Nanobody replacements against a Spo0A homolog

The target was the stage 0 sporulation protein A homolog from Bacillota.

Target sequence: MNINEMTVLICDDSMFARKKLSMSISGFGVKAVYEAADGEEAVSKYKEFKPDVVFMDIIMPKVTGIEALKQIIAEDPDAKVIMASSVGTQSHLKDALKSGAVDFLQKPIADNDALNVLENVAKGVL

Starting nanobody, numbered sequentially along the chain: DVQLVESGGGLVQPGGSLRLSCAASESLLEFLPLAWYRQGPGEQRELVAVIDPDGSTIYADSVKGRFTISRDNAKNMVYLLMSNLRPEDTAVYYCNRPVSSPWGQGTQVTVSS

In silico complex, binder last:
């Protein structure tokens, strides 16, 4: 598939981090970018839009990123979820990876890393 | 962050074999996709092989049937077994996570007659 056919969901309770990543991904020419500010909204928007890629913050209010991941994977085992991690969350990363997350990236997510994710999902590498 | 160190390169004659190693500093490697890339003189870096956590593999057309990617989770290692080497396989080989931008030092493979 091509990047311009891809849809992306960004889940982060920090409005600054969420908007910054959203702007970068829109700049790569994806079809649509959706946003969620908490894990409950993340699950709801995944069910509604079935995005090709999800960037998921580990810590969010209401439903955590890991809990949201588990609910998403239960609904769609093929979901492509990349966890966004802060330093020192090693035990959370292992749980997320065991639960079906594809990989993780350190926050703040660099533009080149976000582009690598999109390209590799489009190629079927991820 | 997961640190990856490539090794096992060297000088080999055409038709020879060589095994490259990728050592991880973290025990998370078994849950992550990992890839080998290469960059020949004056060329762009290209994907060589990918291995997923479930053991699924993808190979570039230029190396299919000659190269085998594998992993040993107990040792936190990923390998690239290169057989029937050709001069055009001469390159610096890199191990990386497909999501990662930073590259290691790589390991030089030289195939000369």
């Amino acid at each position: 598939m091509n990047i311009n056919e891809m849809t992306v969901l960004i889940c982060d309770d920090s409005m600054f981090a969420r908007k910054k990543l959203s702007m970068s991904i829109s700049g790569f020419g994806v079809k649509a970018v959706y946003e969620a500010a908490d894990g409950e909204e993340a699950v709801s928007k995944y069910k509604e839009f079935k995005p090709d890629v999800v960037f998921m913050d580990i810590i969010m209010p209401k439903v955590t990123g890991i809990e949201a991941l588990k609910q998403i994977i239960a609904e769609d085992p093929d979901a492509k979820v990349i966890m966004a991690s802060s330093v020192g969350t090693q035990s959370h990363l292992k749980d997320a990876l065991k639960s079906g997350a594809v990989d993780f990236l350190q926050k703040p997510i660099a533009d080149n890393d976000a582009l690598n994710v999109l390209e590799n999902v489009a190629k079927g590498v991820l | 962050d997961v640190q990856l160190v490539e090794s096992g390169g060297g000088l080999v004659q055409p038709g020879g074999s060589l095994r490259l190693s990728c050592a991880a500093s973290e025990s998370l490697l078994e849950f992550l996709p990992l890839a080998w890339y290469r960059q020949g003189p004056g060329e762009q870096r290209e994907l060589v092989a990918v291995i997923d956590p479930d053991g699924s593999t993808i190979y570039a057309d230029s190396v299919k049937g000659r190269f085998t990617i594998s992993r040993d989770n107990a040792k936190n290692m990923v390998y690239l077994l290169m057989s029937n080497l050709r001069p055009e396989d001469t390159a610096v080989y890199y191990c990386n996570r497909p999501v990662s931008s930073p590259w290691g030092q790589g390991t030089q493979v030289t195939v000369s007659s």

All structures and binding outcomes here were computed, not measured.

Mutant 1 combined L28->T in CDR1 with V99->A in CDR3. L28 lay against target K94 and L97, and V99 against target D103, L105 and V117. The model said the pair greatly weakened the interface, and it found no reliable pose. Both replacements removed nonpolar surface, a plausible cause, but their effects could not be separated.

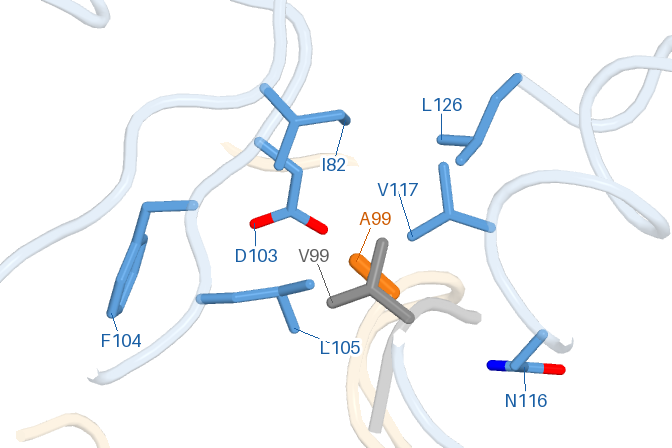
V99->A near target D103, L105 and V117, with the old side chain gray, the new one orange and target residues blue. Throughout, dashed lines are the polar contacts of just the one model drawn; the description keeps to bonds found in a majority of the models.

Mutant 2 carried P33->L in CDR1, where the proline touched the target's terminal L126. Its predicted binding fell far below that of the current lead, still the starting design. The model could not place it with confidence, and the original contact did not explain why.

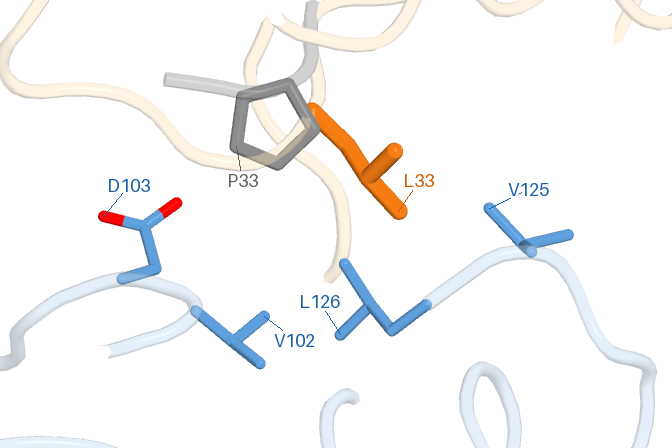
P33->L near target V125 and L126.

Mutant 3 paired R97->L and V99->L in CDR3. R97 formed a salt bridge with target D103, lay against F104 and hydrogen-bonded to its backbone; V99 touched target D103, L105 and V117. With both leucines, the complex was expected to be much less stable, and no dependable pose emerged. Leucine cannot supply arginine's polar bonds, though extra bulk at 99 may also have mattered.

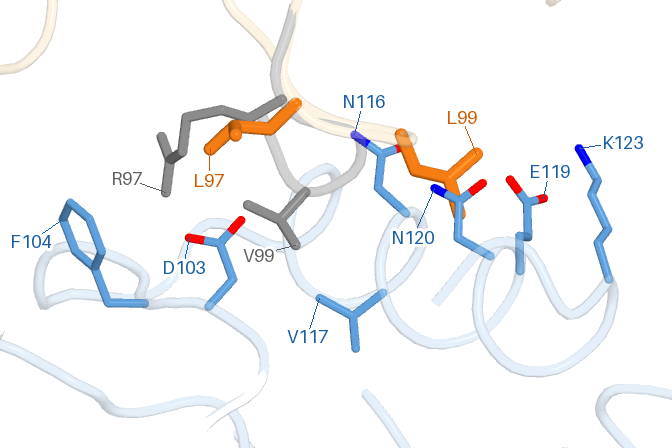
R97->L and V99->L near target D103, F104 and V117.

Mutant 4 made D52->G and I58->F in CDR2. D52 grazed target V125, and I58 grazed G124 and V125. The model left the interface about as strong as before. G52 had no lasting contact, while F58 settled against V125, suggesting that small changes at this edge counted for little. Neither was kept.

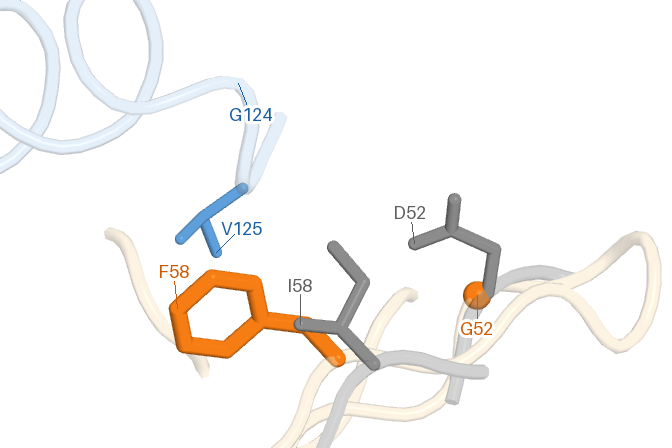
D52->G and I58->F near target G124 and V125.

Mutant 5 carried I58->R, again at the position skimming target G124 and V125. Its predicted binding paralleled the current lead's, and it was not adopted. R58 stayed just as marginal, which probably let it accommodate a charge. Binder E26 lost its hydrogen bond to target Q90, and binder P33 and V50 lost contact with the target's tail, at no evident net cost.

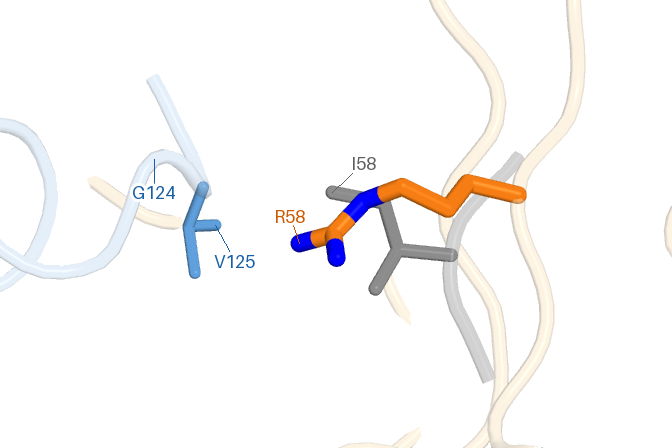
I58->R near target G124 and V125.

Mutant 6 introduced L32->E in CDR1, where the leucine rested on target L97, D103 and F104. The complex was predicted to be far less stable, with no trustworthy pose. A carboxylate was probably a poor match for this largely nonpolar patch and the neighboring acidic D103.

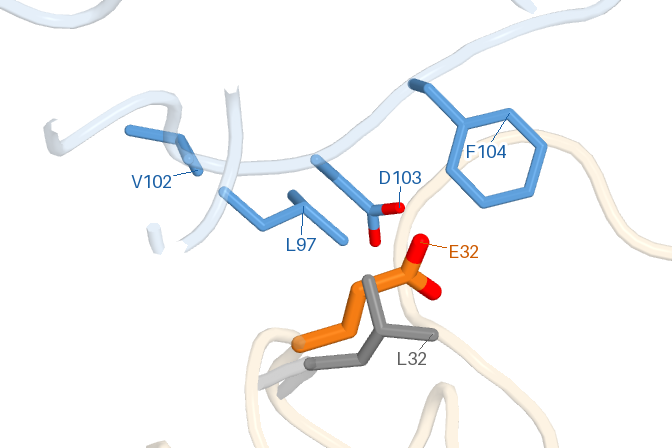
L32->E near target L97, D103 and F104.

Mutant 7 tried L32->W at the same site against target L97, D103 and F104. The model indicated a much weaker interface and could not settle on a pose. Tryptophan is hydrophobic but large, so this and the glutamate result suggested that the site needed both nonpolar character and modest size.

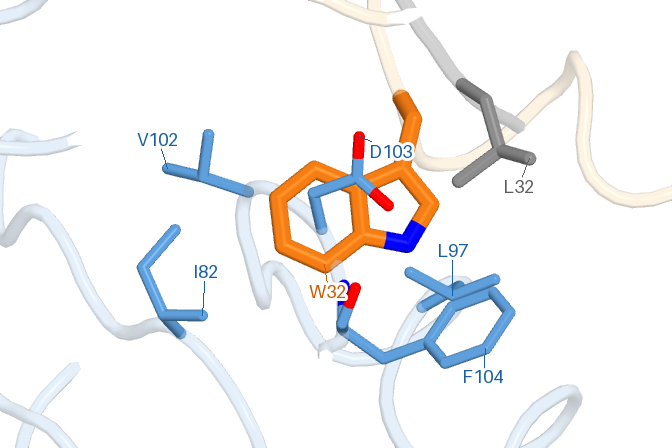
L32->W near target L97, D103 and F104.

Mutant 8 carried L28->F in CDR1, replacing a leucine that met target K94 and L97. Its modelled binding roughly matched the current lead's, so the lead stood. F28 kept L97 and traded K94 for F104. Binder P33 gained contact with target D103, and binder E26 lost its bond to Q90. The ring apparently exchanged one contact for another of similar value.

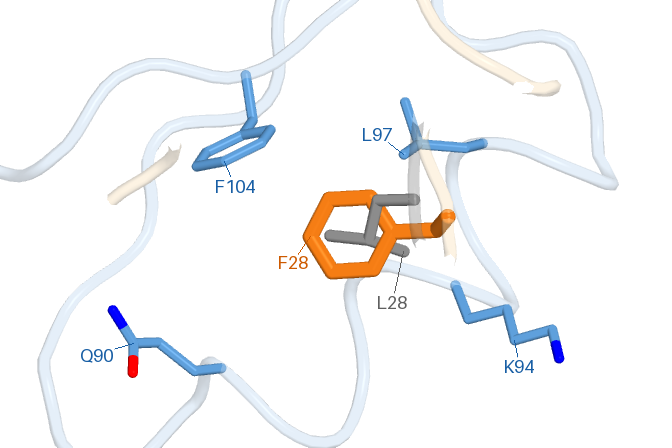
L28->F near target K94, L97 and F104.

Mutant 9 combined P98->S and S100->T in CDR3. P98 touched target V125 and L126 and made a backbone hydrogen bond to N120, while S100 brushed target D113 and N116. The expected complex was much less stable and had no well-defined pose. Losing proline's nonpolar, rigid ring was a plausible cause, but threonine's share was unknown.

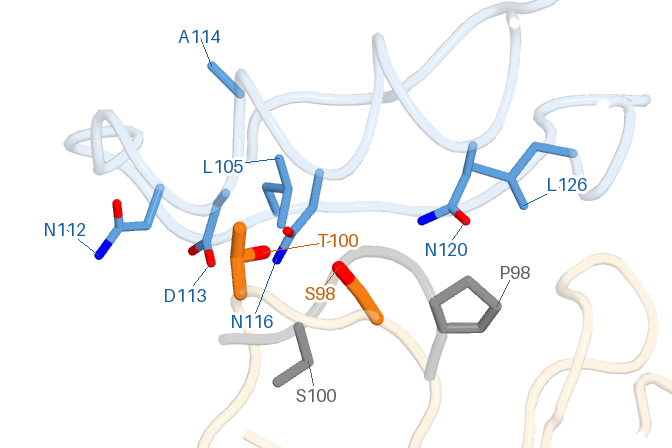
P98->S and S100->T near target D113, N116, N120 and L126.

Mutant 10 made P98->D alone, at the proline lying between target N120, V125 and L126. The model said this severely weakened the interface, leaving the pose uncertain. Aspartate, like serine, would put a polar group beside nonpolar side chains and loosen the loop, either of which could account for the loss.

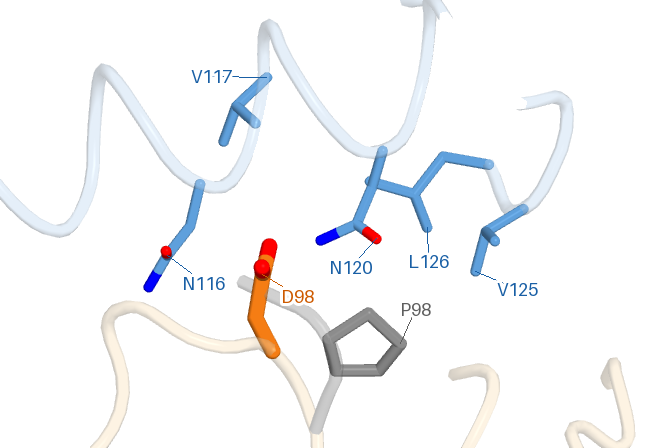
P98->D near target N120, V125 and L126.

Mutant 11 carried F31->W in CDR1, where the ring lay along target helix residues K94, L97 and K98. Predicted binding was on a par with the current lead, which was retained. W31 held L97 and K98 but not K94, and binder E26 lost its bond to target Q90. The helix surface seemed to have room for a larger ring without rewarding it.

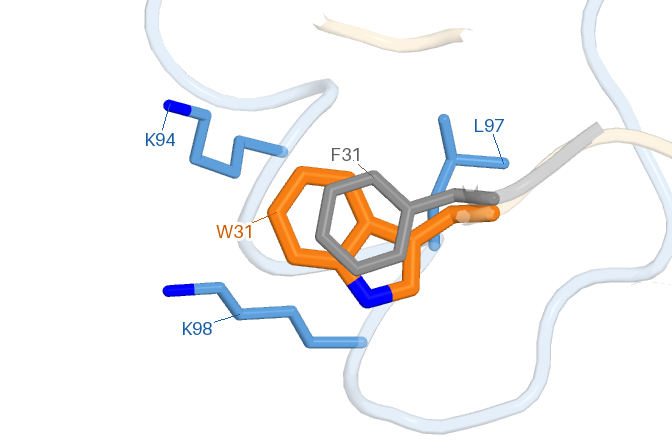
F31->W near target K94, L97 and K98.

Mutant 12 introduced S101->P in CDR3. The serine hydrogen-bonded to target D113 and N116, with its backbone taking part at D113. The complex was predicted to be less stable. P101 only skimmed those residues, probably because proline has neither a backbone NH nor a hydroxyl. Binder P98 and V99 gained backbone bonds to target N116, but binder V2, P33 and V50 lost their contacts.

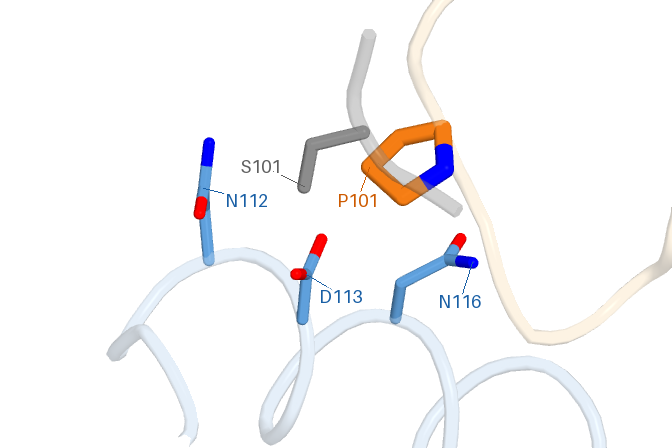
S101->P near target N112, D113 and N116.

Mutant 13 carried S100->E, at a serine in slight contact with target D113 and N116. The model reported a far weaker interface and no credible pose. Repulsion from the target's D113, and perhaps nearby D111, was the likely reason.

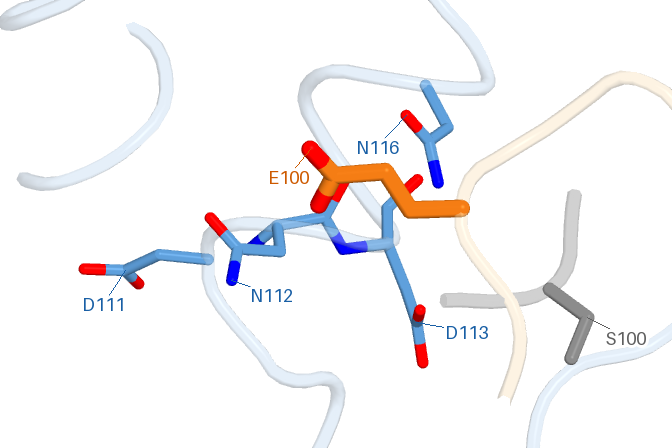
S100->E near target D111, D113 and N116.

Mutant 14 made P33->R, replacing the proline against target L126. It outperformed the starting design in predicted binding and became the current lead. R33 kept the L126 contact and hydrogen-bonded to the backbone of target V125. Binder V99 also reached L126, while binder L32 drew away from target D103 and F104. The new bond, unavailable to leucine's side chain, may have helped secure the target's tail.

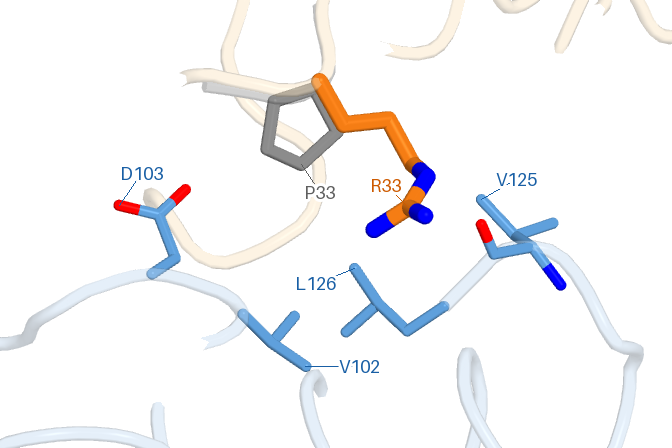
P33->R near target V125 and L126.

Mutant 15 paired I58->E with V99->R. I58 grazed target G124, and V99 sat among target D103, L105, V117 and L126. The complex was expected to be much less stable, and no firm pose was found. Since position 58 had tolerated other replacements, a long, charged residue in valine's mostly nonpolar site was the likelier cause, though it was not tested alone.

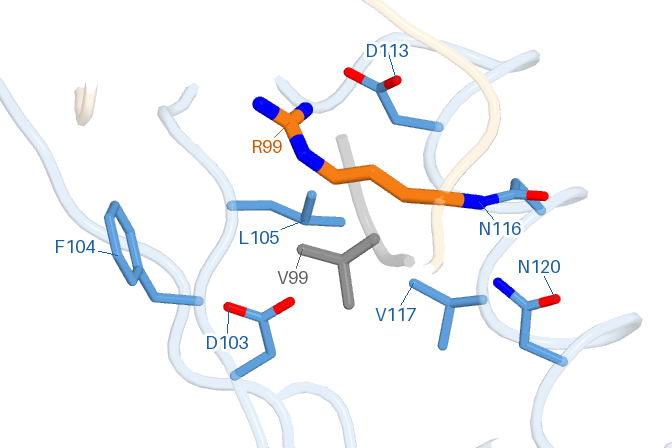
V99->R near target D103, L105 and V117.

Mutant 16 carried S100->R, at the serine just reaching target D113 and N116. The model said it strengthened the interface, and it joined R33 in the current lead. R100 formed a salt bridge with D113, lay against target L105 and made a backbone hydrogen bond to N116, while binder S101 gave up a bond to D113. Together with the glutamate result, this pointed to charge complementarity.

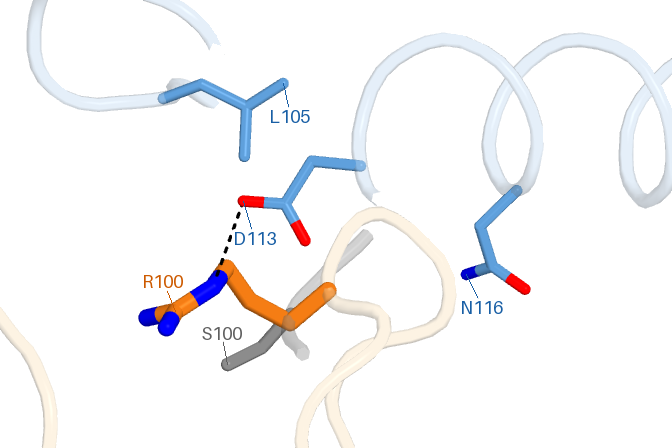
S100->R near target L105, D113 and N116.

Mutant 17 introduced R33->Y, where arginine touched target L126 and bonded to the V125 backbone. Its predicted binding was far poorer than the current lead's, with no convincing pose. A rigid ring may have fitted badly where flexible arginine could adapt, but no contacts were available to confirm this.

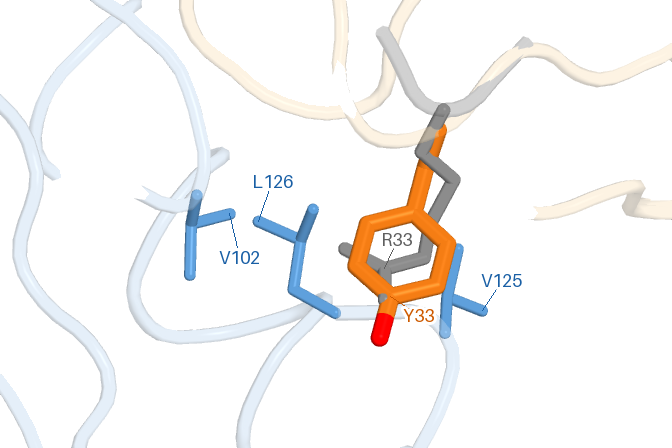
R33->Y near target V125 and L126.

Mutant 18 combined D54->N in CDR2 with S101->A in CDR3. D54 had no persistent target contact; S101 touched target N112 and bonded through its backbone to D113. The complex was predicted to be more stable, and both replacements entered the current lead. N54 stayed clear of the target, while A101 kept serine's contacts and added N116. Alanine retains the backbone NH that proline lacked and may have fitted more snugly, but removing the charge at 54 could also have contributed.

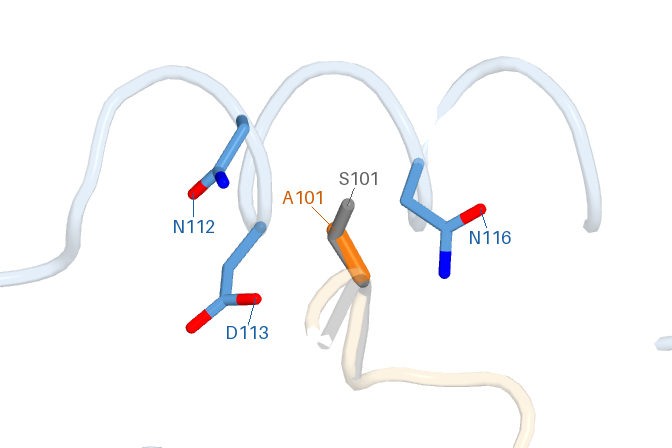
S101->A near target N112, D113 and N116.

Mutant 19 paired R33->I with P102->I in CDR3. By now R33 touched target L126 without its hydrogen bond, and P102 brushed target N112 and D113. The model rated the interface essentially unchanged, and neither replacement was kept. I33 held L126, I102 grazed D113, and binder V50 regained target V125. Arginine was thus dispensable in this setting, though the contacts did not explain why isoleucine was tolerated here when leucine had not been earlier.

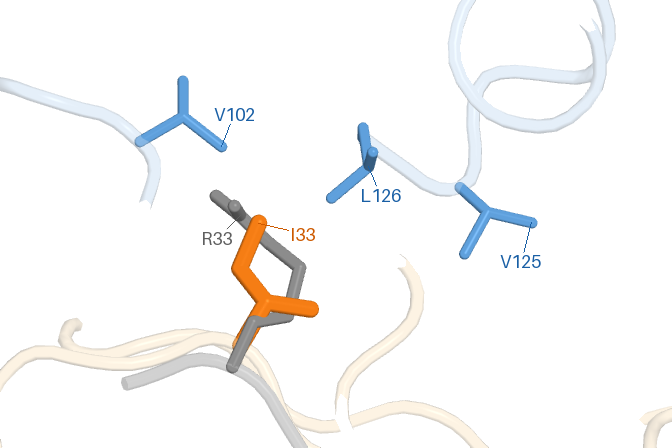
R33->I near target V125 and L126.

The best design was mutant 18, carrying P33->R, D54->N, S100->R and S101->A. Its predicted binding was far better than the starting design's, and its interface was modelled with confidence.

Final sequence: DVQLVESGGGLVQPGGSLRLSCAASESLLEFLRLAWYRQGPGEQRELVAVIDPNGSTIYADSVKGRFTISRDNAKNMVYLLMSNLRPEDTAVYYCNRPVRAPWGQGTQVTVSS

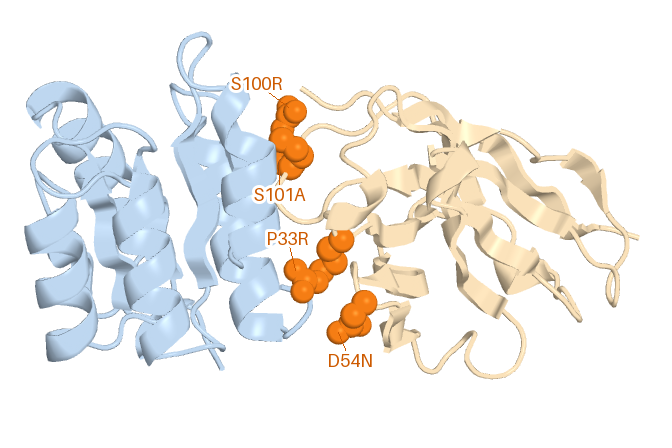
The final complex, with the target pale blue, the binder pale orange and side chains that differ from the start as orange spheres.

The predictions favored a binder anchored by CDR3 and CDR1. In CDR3, they favored arginines at 97 and 100 opposite target D103 and D113, proline at 98 against target V125 and L126, and valine at 99 beside target L105 and V117. Evidence for 97 and 99 came only from contacts and double mutants. Position 101 suited a small residue with a free backbone NH.

In CDR1, the predictions favored nonpolar side chains around target L97: leucine or phenylalanine at 28, an aromatic at 31 and leucine at 32. Position 33, against target L126, did best with arginine, although isoleucine matched it in one double mutant. CDR2 made little direct contact. The replacements to avoid, by these predictions, were acidic residues at 32, 98 and 100, tryptophan at 32, leucine or tyrosine at 33, and proline at 101.